An arginine on a loop, followed directly by a proline and a serine, is the landmark of this site on a blue (type 1) copper domain protein from Halomicrobium. Nearby strands offer a phenylalanine and several smaller nonpolar residues. The binder is a nanobody of 114 residues.

Target sequence: MLGTGVLGGCLSDSRDRTIAVGPGHRTVFEPEAVTVPSGATITWVLKSDNHNVVPATVPAGSDWEGTPGRPSITYGSGYSYETTFTISGTYDYFCQPHVDAGMTGSVVVE

Starting nanobody: QVQLVESGGGLVQAEGSLRLSCLVSGDVSGIEYLGWYRQAPGKQREFVARIFSFGLIAYADSVRGRFTISKDNSKKTLYLQMGSLQPEDTAVYYCRLQAEDDYWGQGTQVTVSS

The predicted pose of the binder on its target:
């Protein structure tokens, strides 16, 4: 049990951000919007079941695909997904199971 | 066997319009989205537009308001109506179908002259 997992993903850099997915069983990404410099690592940590991160709109040149697998694949509480953003612009995304409930988010990379 | 065949590319003057088509042949179930991507010489392939099976449509910021994605299920065809074309829209345009497997077309060239 000791030494299991890094809580909240990457903890090494103040420009990095952690986004809670479904905290308190609410259908939200928290924070909903973040602004980070180019090269920052964003970590999504699922706090409840049946969530994913699916890109809606990404900047020109980005190959970001969100959580692994096709948009119908979801993950459960405790799952952590991270990526490092290098291309500047706005990345809009959503949680597919809860998109009709408004579960959306944004990363602005400067 | 699933195949995606793009057509409708060509040479067009700036401010012109083109309509791209992508014919989906073969049987595919469980489609999650259909989309258009493009690759200009010396650049990475980039997202242009997509339609999710549940109805959401998304566009890259660079094409929002100028391009319209649509589909005709009876013809098994995905469309990209491209308006107000600019030289920076010059690229090979690819159709993508995401289901259990990931399918790509061979691409169609769009060249916008100034």
């Amino acid at each position: 049990m000791l030494g299991t997992g890094v809580l909240g993903g990457c903890l090494s850099d103040s420009r990095d951000r952690t986004i809670a997915v479904g905290p308190g069983h609410r259908t939200v990404f928290e924070p909903e919007a973040v602004t980070v410099p180019s090269g920052a690592t964003i970590t999504w940590v699922l706090k409840s079941d049946n969530h994913n991160v699916v890109p809606a709109t990404v900047p020109a040149g980005s190959d970001w695909e969100g959580t692994p697998g096709r948009p119908s694949i979801t993950y459960g509480s405790g799952y952590s997904y991270e990526t490092t953003f290098t291309i500047s612009g706005t990345y809009d995304y959503f949680c597919q199971p809860h998109v009709d409930a408004g579960m959306t988010g944004s990363v602005v990379v400067e | 066997q699933v195949q995606l065949v793009e057509s409708g590319g060509g040479l067009v003057q700036a401010e012109g319009s083109l309509r791209l088509s992508c014919l989906v042949s073969g049987d595919v179930s469980g489609i999650e989205y259909l989309g258009w991507y493009r690759q200009a010489p010396g650049k990475q392939r980039e997202f242009v537009a997509r339609i999710f099976s549940f109805g959401l449509i998304a566009y890259a910021d660079s094409v929002r308001g100028r391009f319209t994605i649509s589909k005709d299920n009876s013809k098994k065809t995905l469309y990209l109506q491209m308006g107000s074309l600019q030289p920076e829209d010059t690229a090979v345009y690819y159709c993508r179908l995401q289901a259990e497997d990931d399918y790509w077309g061979q691409g169609t060239q769009v060249t916008v002259s100034s």

Numbering runs sequentially along each chain and follows no antibody scheme. Nothing here is measured in a lab: every structure and every outcome is computed.

In the starting model, the binder's Glu32 and Tyr33 in CDR1 meet the target's Arg70–Pro71–Ser72 loop, while its Phe52, Phe54 and Leu56 in CDR2 gather around target Phe94. Each variant is compared with the reference, meaning the best design so far.

In terms of binding, is the L56M variant an improvement or a regression over the starting design?

Prediction: Neither; it performs on par. The binder's Leu56 rests against target Phe94, and methionine does the same. Both side chains are nonpolar and similar in size, so the more flexible one seems to offer the ring nothing new. The reference keeps leucine.

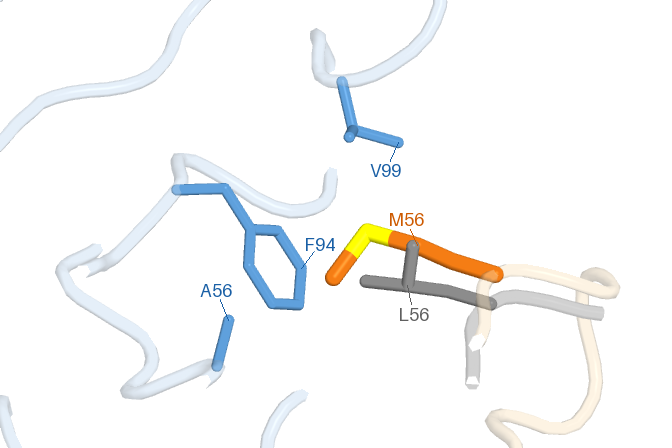
L56M near target Ala56, Phe94 and Val99, with the old side chain in gray, the new one in orange and target residues in blue. Dashes in these pictures mark polar contacts in a single prediction; the text goes by what most predictions agree on, which may be fewer bonds.

What happens to binding of the target when the binder carries F54L?

Prediction: Binding probably deteriorates sharply. The binder's Phe54 lies against target Phe94, Gln96 and Val99, but with leucine there the nanobody cannot be placed reliably on the target. Leucine is still hydrophobic, which suggests that shape matters here as well as oiliness. The mutation is dropped.

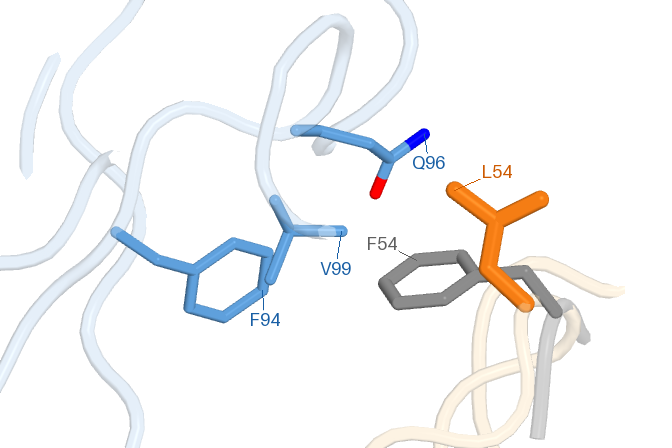
F54L beside target Phe94, Gln96 and Val99.

Does F54V improve complementarity at the interface with the target?

Prediction: Yes, modelled binding improves, and this variant becomes the reference. Valine gives up target Phe94 but still meets Gln96 and Val99. Elsewhere in CDR2, Arg50 gains hydrogen bonds to the backbone of target Pro55 and Ala56, and the binder's Phe52 now reaches that alanine too. A short side chain that branches near the backbone may let CDR2 settle in a way the longer leucine does not.

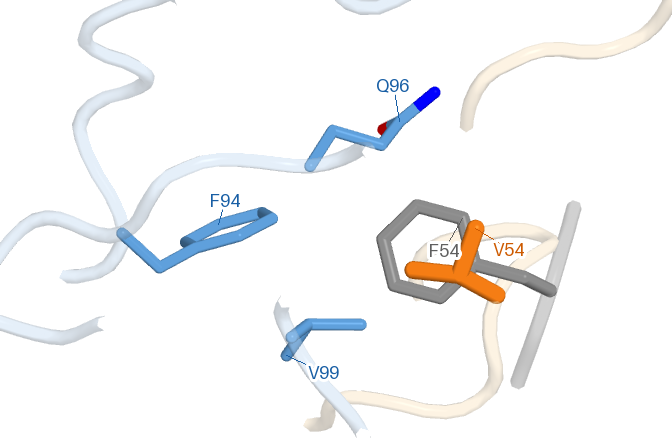
F54V beside target Phe94, Gln96 and Val99.

Is the E32D variant a step forward or a step back in binding?

Prediction: Neither; it is expected to match the reference, which keeps Glu32. This glutamate lies along the target loop, forming a salt bridge with Arg70 and hydrogen bonds to the side chain and backbone of Ser72. The shorter aspartate holds the salt bridge and stays against Pro71 but loses Ser72. The binder's Tyr33 also leaves Pro71, while its Gly30 gains a backbone hydrogen bond to Arg70, perhaps offsetting the losses.

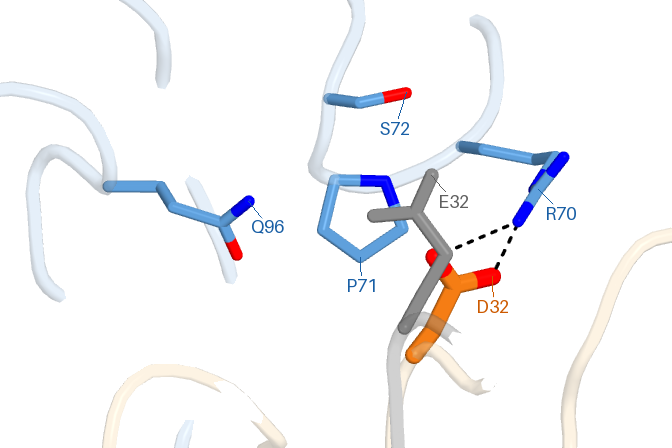
E32D with target Arg70, Pro71, Ser72 and Gln96.

How does binding respond when the binder carries R50N?

Prediction: It probably falls steeply. The binder's Arg50 hydrogen-bonds to the backbone of target Pro55 and Ala56, and the asparagine variant yields no trustworthy model of the complex. Asparagine can donate hydrogen bonds too, but it is uncharged and may be too short to reach that strand. Arginine stays.

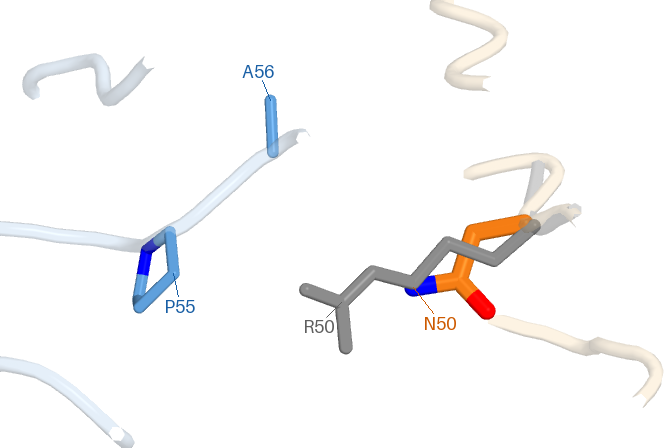
R50N laid onto the reference pose, with target Pro55 and Ala56.

Does E100D make for a better fit with the target?

Prediction: No, computed binding worsens, and the mutation is set aside. The binder's Glu100, in CDR3, only grazes target Arg70, whereas aspartate forms a salt bridge with it. That looks like a gain, so the contacts do not explain the result. An added charge pair is no guarantee of a better design.

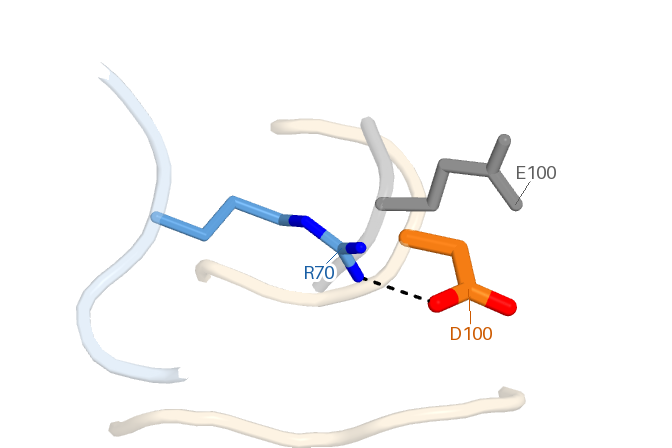
E100D beside target Arg70.

For binding, is the L56V variant an improvement or a regression over the reference?

Prediction: An improvement in the model, and L56V is carried forward alongside F54V. Leucine at this CDR2 position touches target Phe94; valine keeps that contact and adds Val99, on a target helix. Since methionine makes no difference here, the benefit plausibly comes from a compact, branched shape that sits well against both nonpolar residues.

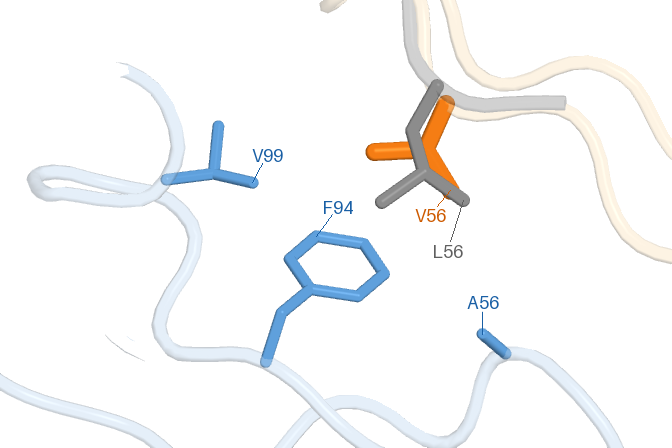
L56V near target Ala56, Phe94 and Val99.

What becomes of binding when the binder carries A99S?

Prediction: It probably stays level. The binder's Ala99, in CDR3, is at the very edge of contact with target Arg70, and serine is just as marginal. The added hydroxyl appears to find no useful partner on the target, and the reference keeps alanine.

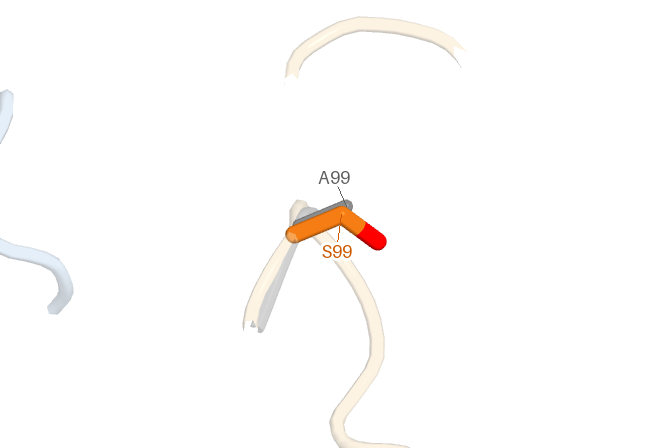
A99S, with no target residue close enough to be drawn.

Does R50F improve complementarity with the target?

Prediction: No, binding is expected to be far worse, so Arg50 remains. With phenylalanine in this CDR2 position, no dependable bound arrangement emerges. The ring has bulk but cannot donate hydrogen bonds, so it presumably leaves the backbone oxygens of target Pro55 and Ala56 without their partner.

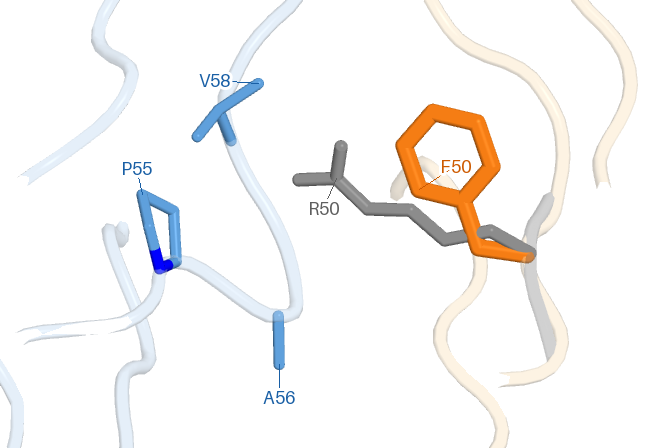
R50F laid onto the reference pose, with target Pro55, Ala56 and Val58.

Is the E100W variant a gain or a loss for binding?

Prediction: Neither; it computes as about equal and is not adopted. Tryptophan lies against target Arg70, which the binder's Glu100 hardly reaches. Aromatic rings often pair well with arginine, yet here, as with aspartate, closer contact from this CDR3 position brings no benefit. Its negative charge also appears dispensable.

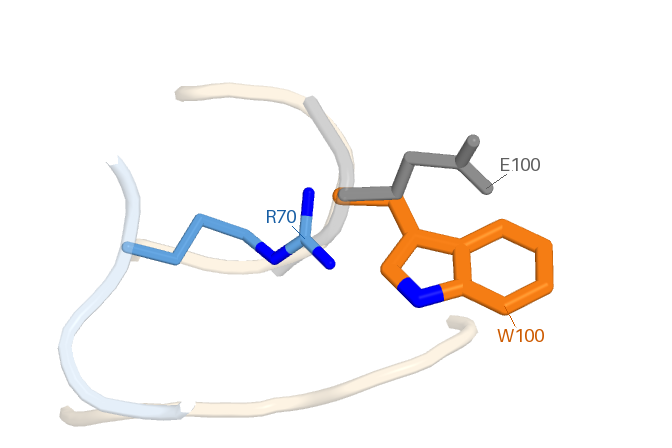
E100W beside target Arg70.

What happens to binding when the nanobody carries R50W?

Prediction: It probably deteriorates severely, and the reference is unchanged. Where the binder's Arg50 ties CDR2 to target Pro55 and Ala56, tryptophan leaves the docking uncertain. It does have a hydrogen-bond donor, but one fixed in a broad, rigid ring may be unable to point at that backbone.

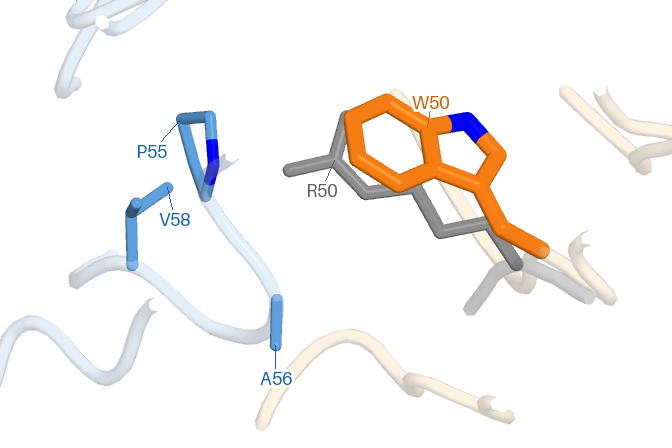
R50W near target Pro55, Ala56 and Val58.

Does R50D help the binder match the target surface?

Prediction: No, modelled binding worsens greatly, and the variant is discarded. No convincing complex is found with aspartate at binder position 50. It is short and negatively charged, and would likely repel the backbone oxygens of target Pro55 and Ala56 that accept hydrogen bonds from arginine.

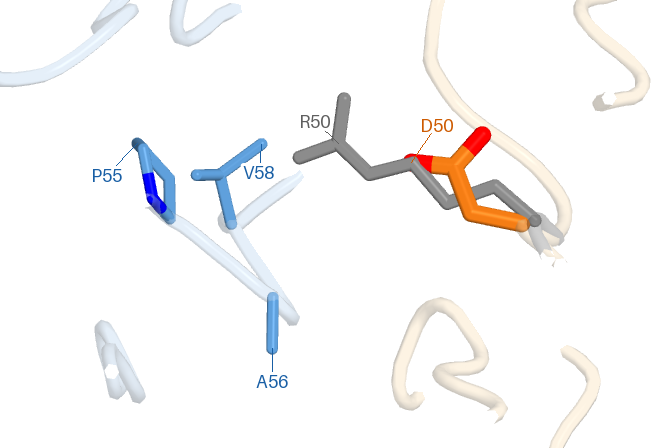
R50D laid onto the reference pose, with target Pro55, Ala56 and Val58.

In binding terms, is the R50T variant an advance or a regression?

Prediction: A large computed regression, so arginine is retained. The threonine variant also lacks a reliable placement, and its hydroxyl probably falls well short of target Pro55 and Ala56. Taken together, the replacements suggest that binder position 50 needs arginine's combination of reach, hydrogen-bond donors and perhaps positive charge.

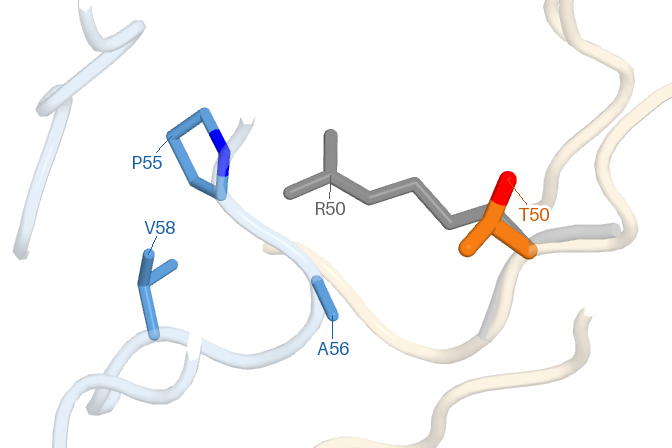
R50T laid onto the reference pose, with target Pro55, Ala56 and Val58.

What does E32D do to binding now that the binder also carries Val56?

Prediction: Binding probably stays level, and Glu32 is kept. Aspartate again preserves the salt bridge to target Arg70 and lets go of Ser72. The binder's Gly30 gains a backbone hydrogen bond to Arg70 and its Val54 meets target Phe94, while its Tyr33 loses target Pro71 and its Tyr59 loses a backbone hydrogen bond to target Thr57. These shifts seem to cancel out.

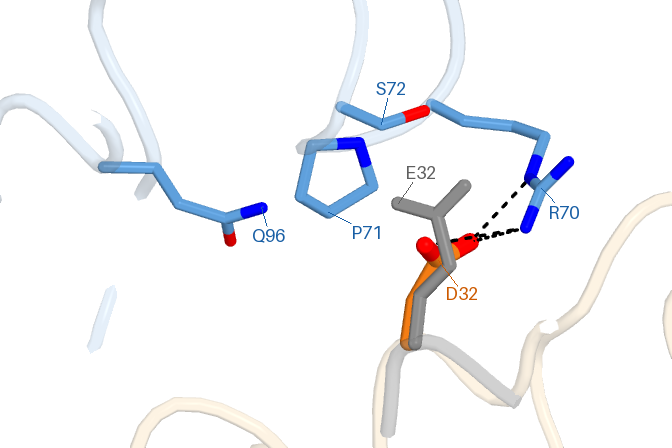
E32D with target Arg70, Pro71, Ser72 and Gln96.

Does V54F, which restores the starting residue, improve the fit at the interface?

Prediction: No, expected binding is much worse, and valine stays. In the reference, the binder's Val54 rests on target Gln96; with phenylalanine, the nanobody's position becomes unclear. The same ring is accommodated in the starting design, alongside Leu56, so binder positions 54 and 56 appear to be coupled. Val56 may favor a seating that leaves no room for it.

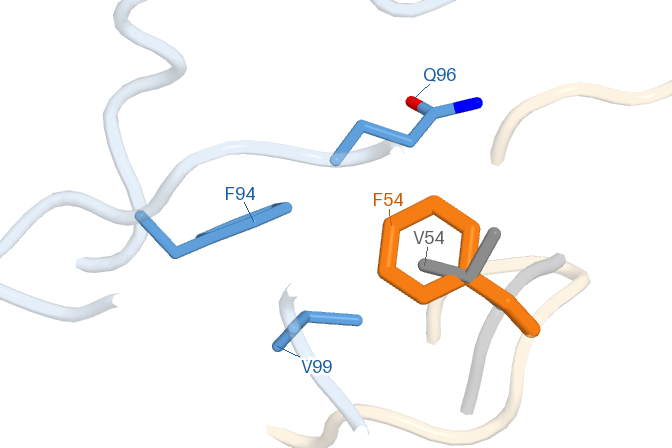
V54F beside target Phe94, Gln96 and Val99.

Is the F52G variant better or worse at binding than the reference?

Prediction: Far worse by computation, so Phe52 is kept. This CDR2 ring touches the target's Val54, Ala56, Pro71 and Phe94, spanning the strands and the loop, and without it no credible complex forms. Glycine likely leaves a hollow in the middle of the nonpolar patch and may also make CDR2 floppier.

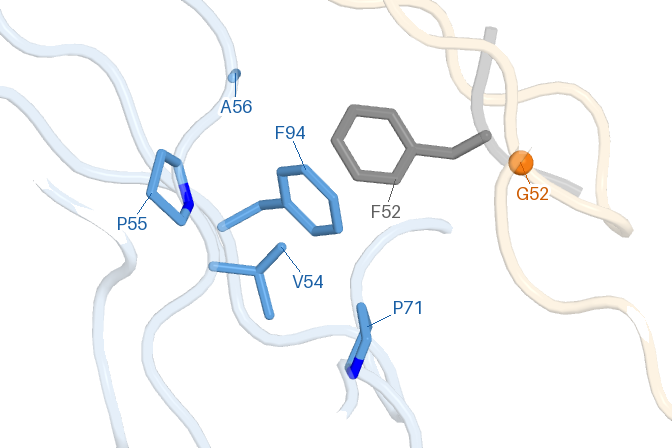
F52G among target Val54, Pro55, Ala56, Pro71 and Phe94.

How does binding fare when the binder carries E32Q?

Prediction: It probably deteriorates a great deal, and the mutation is not taken up. The binder's Glu32 engages target Arg70, Pro71 and Ser72, whereas the glutamine variant cannot be docked with any certainty. Glutamine keeps the length and can still hydrogen-bond, but it has no charge. Since the shorter aspartate is tolerated, the salt bridge to Arg70 is probably what matters most.

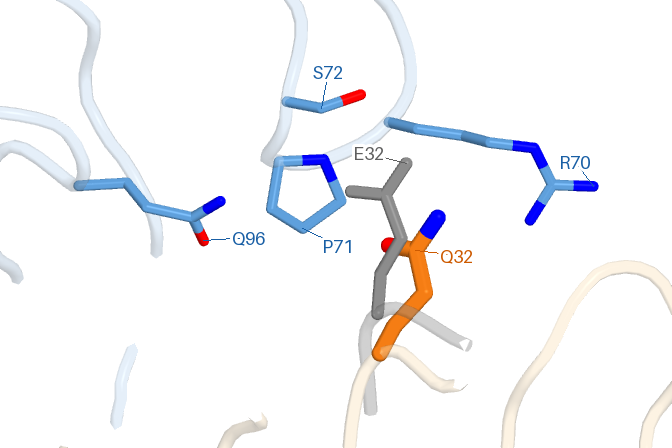
E32Q with target Arg70, Pro71, Ser72 and Gln96.

The best design overall carries F54V and L56V. It is predicted to bind far better than the starting nanobody, though its interface is modelled with only moderate confidence.

Final sequence: QVQLVESGGGLVQAEGSLRLSCLVSGDVSGIEYLGWYRQAPGKQREFVARIFSVGVIAYADSVRGRFTISKDNSKKTLYLQMGSLQPEDTAVYYCRLQAEDDYWGQGTQVTVSS

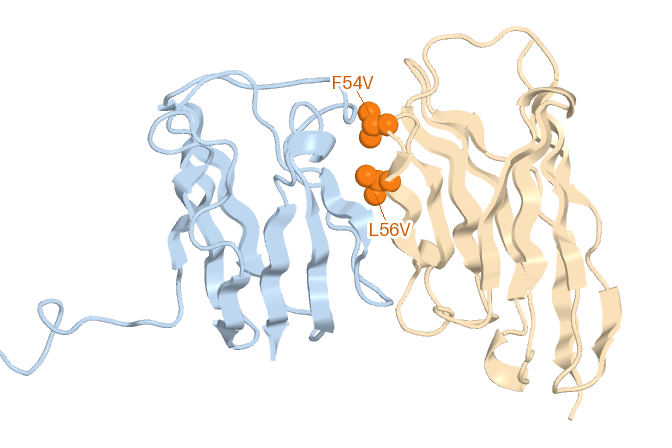
The whole final complex, with the target in pale blue, the binder in pale orange and the side chains changed by F54V and L56V as orange spheres.

The predictions favor a binder with an aromatic center flanked by polar anchors. At binder position 52, that means a large nonpolar side chain, here phenylalanine, covering target Val54, Ala56, Pro71 and Phe94. At position 32 they favor an acid, either glutamate or aspartate, facing target Arg70. At position 50 they favor arginine, which reaches the backbone of target Pro55 and Ala56. Beside these, compact valines at binder positions 54 and 56 best suit the patch formed by target Phe94, Gln96 and Val99.

The same predictions argue against neutralizing binder position 32, stripping the side chain from 52, or exchanging Arg50 for a short polar, acidic or aromatic residue. They also disfavor leucine at 54, at least beside Leu56, and phenylalanine there once Val56 is present. The binder's positions 99 and 100 lie at the rim, where serine and tryptophan respectively change little and aspartate at 100 is best avoided.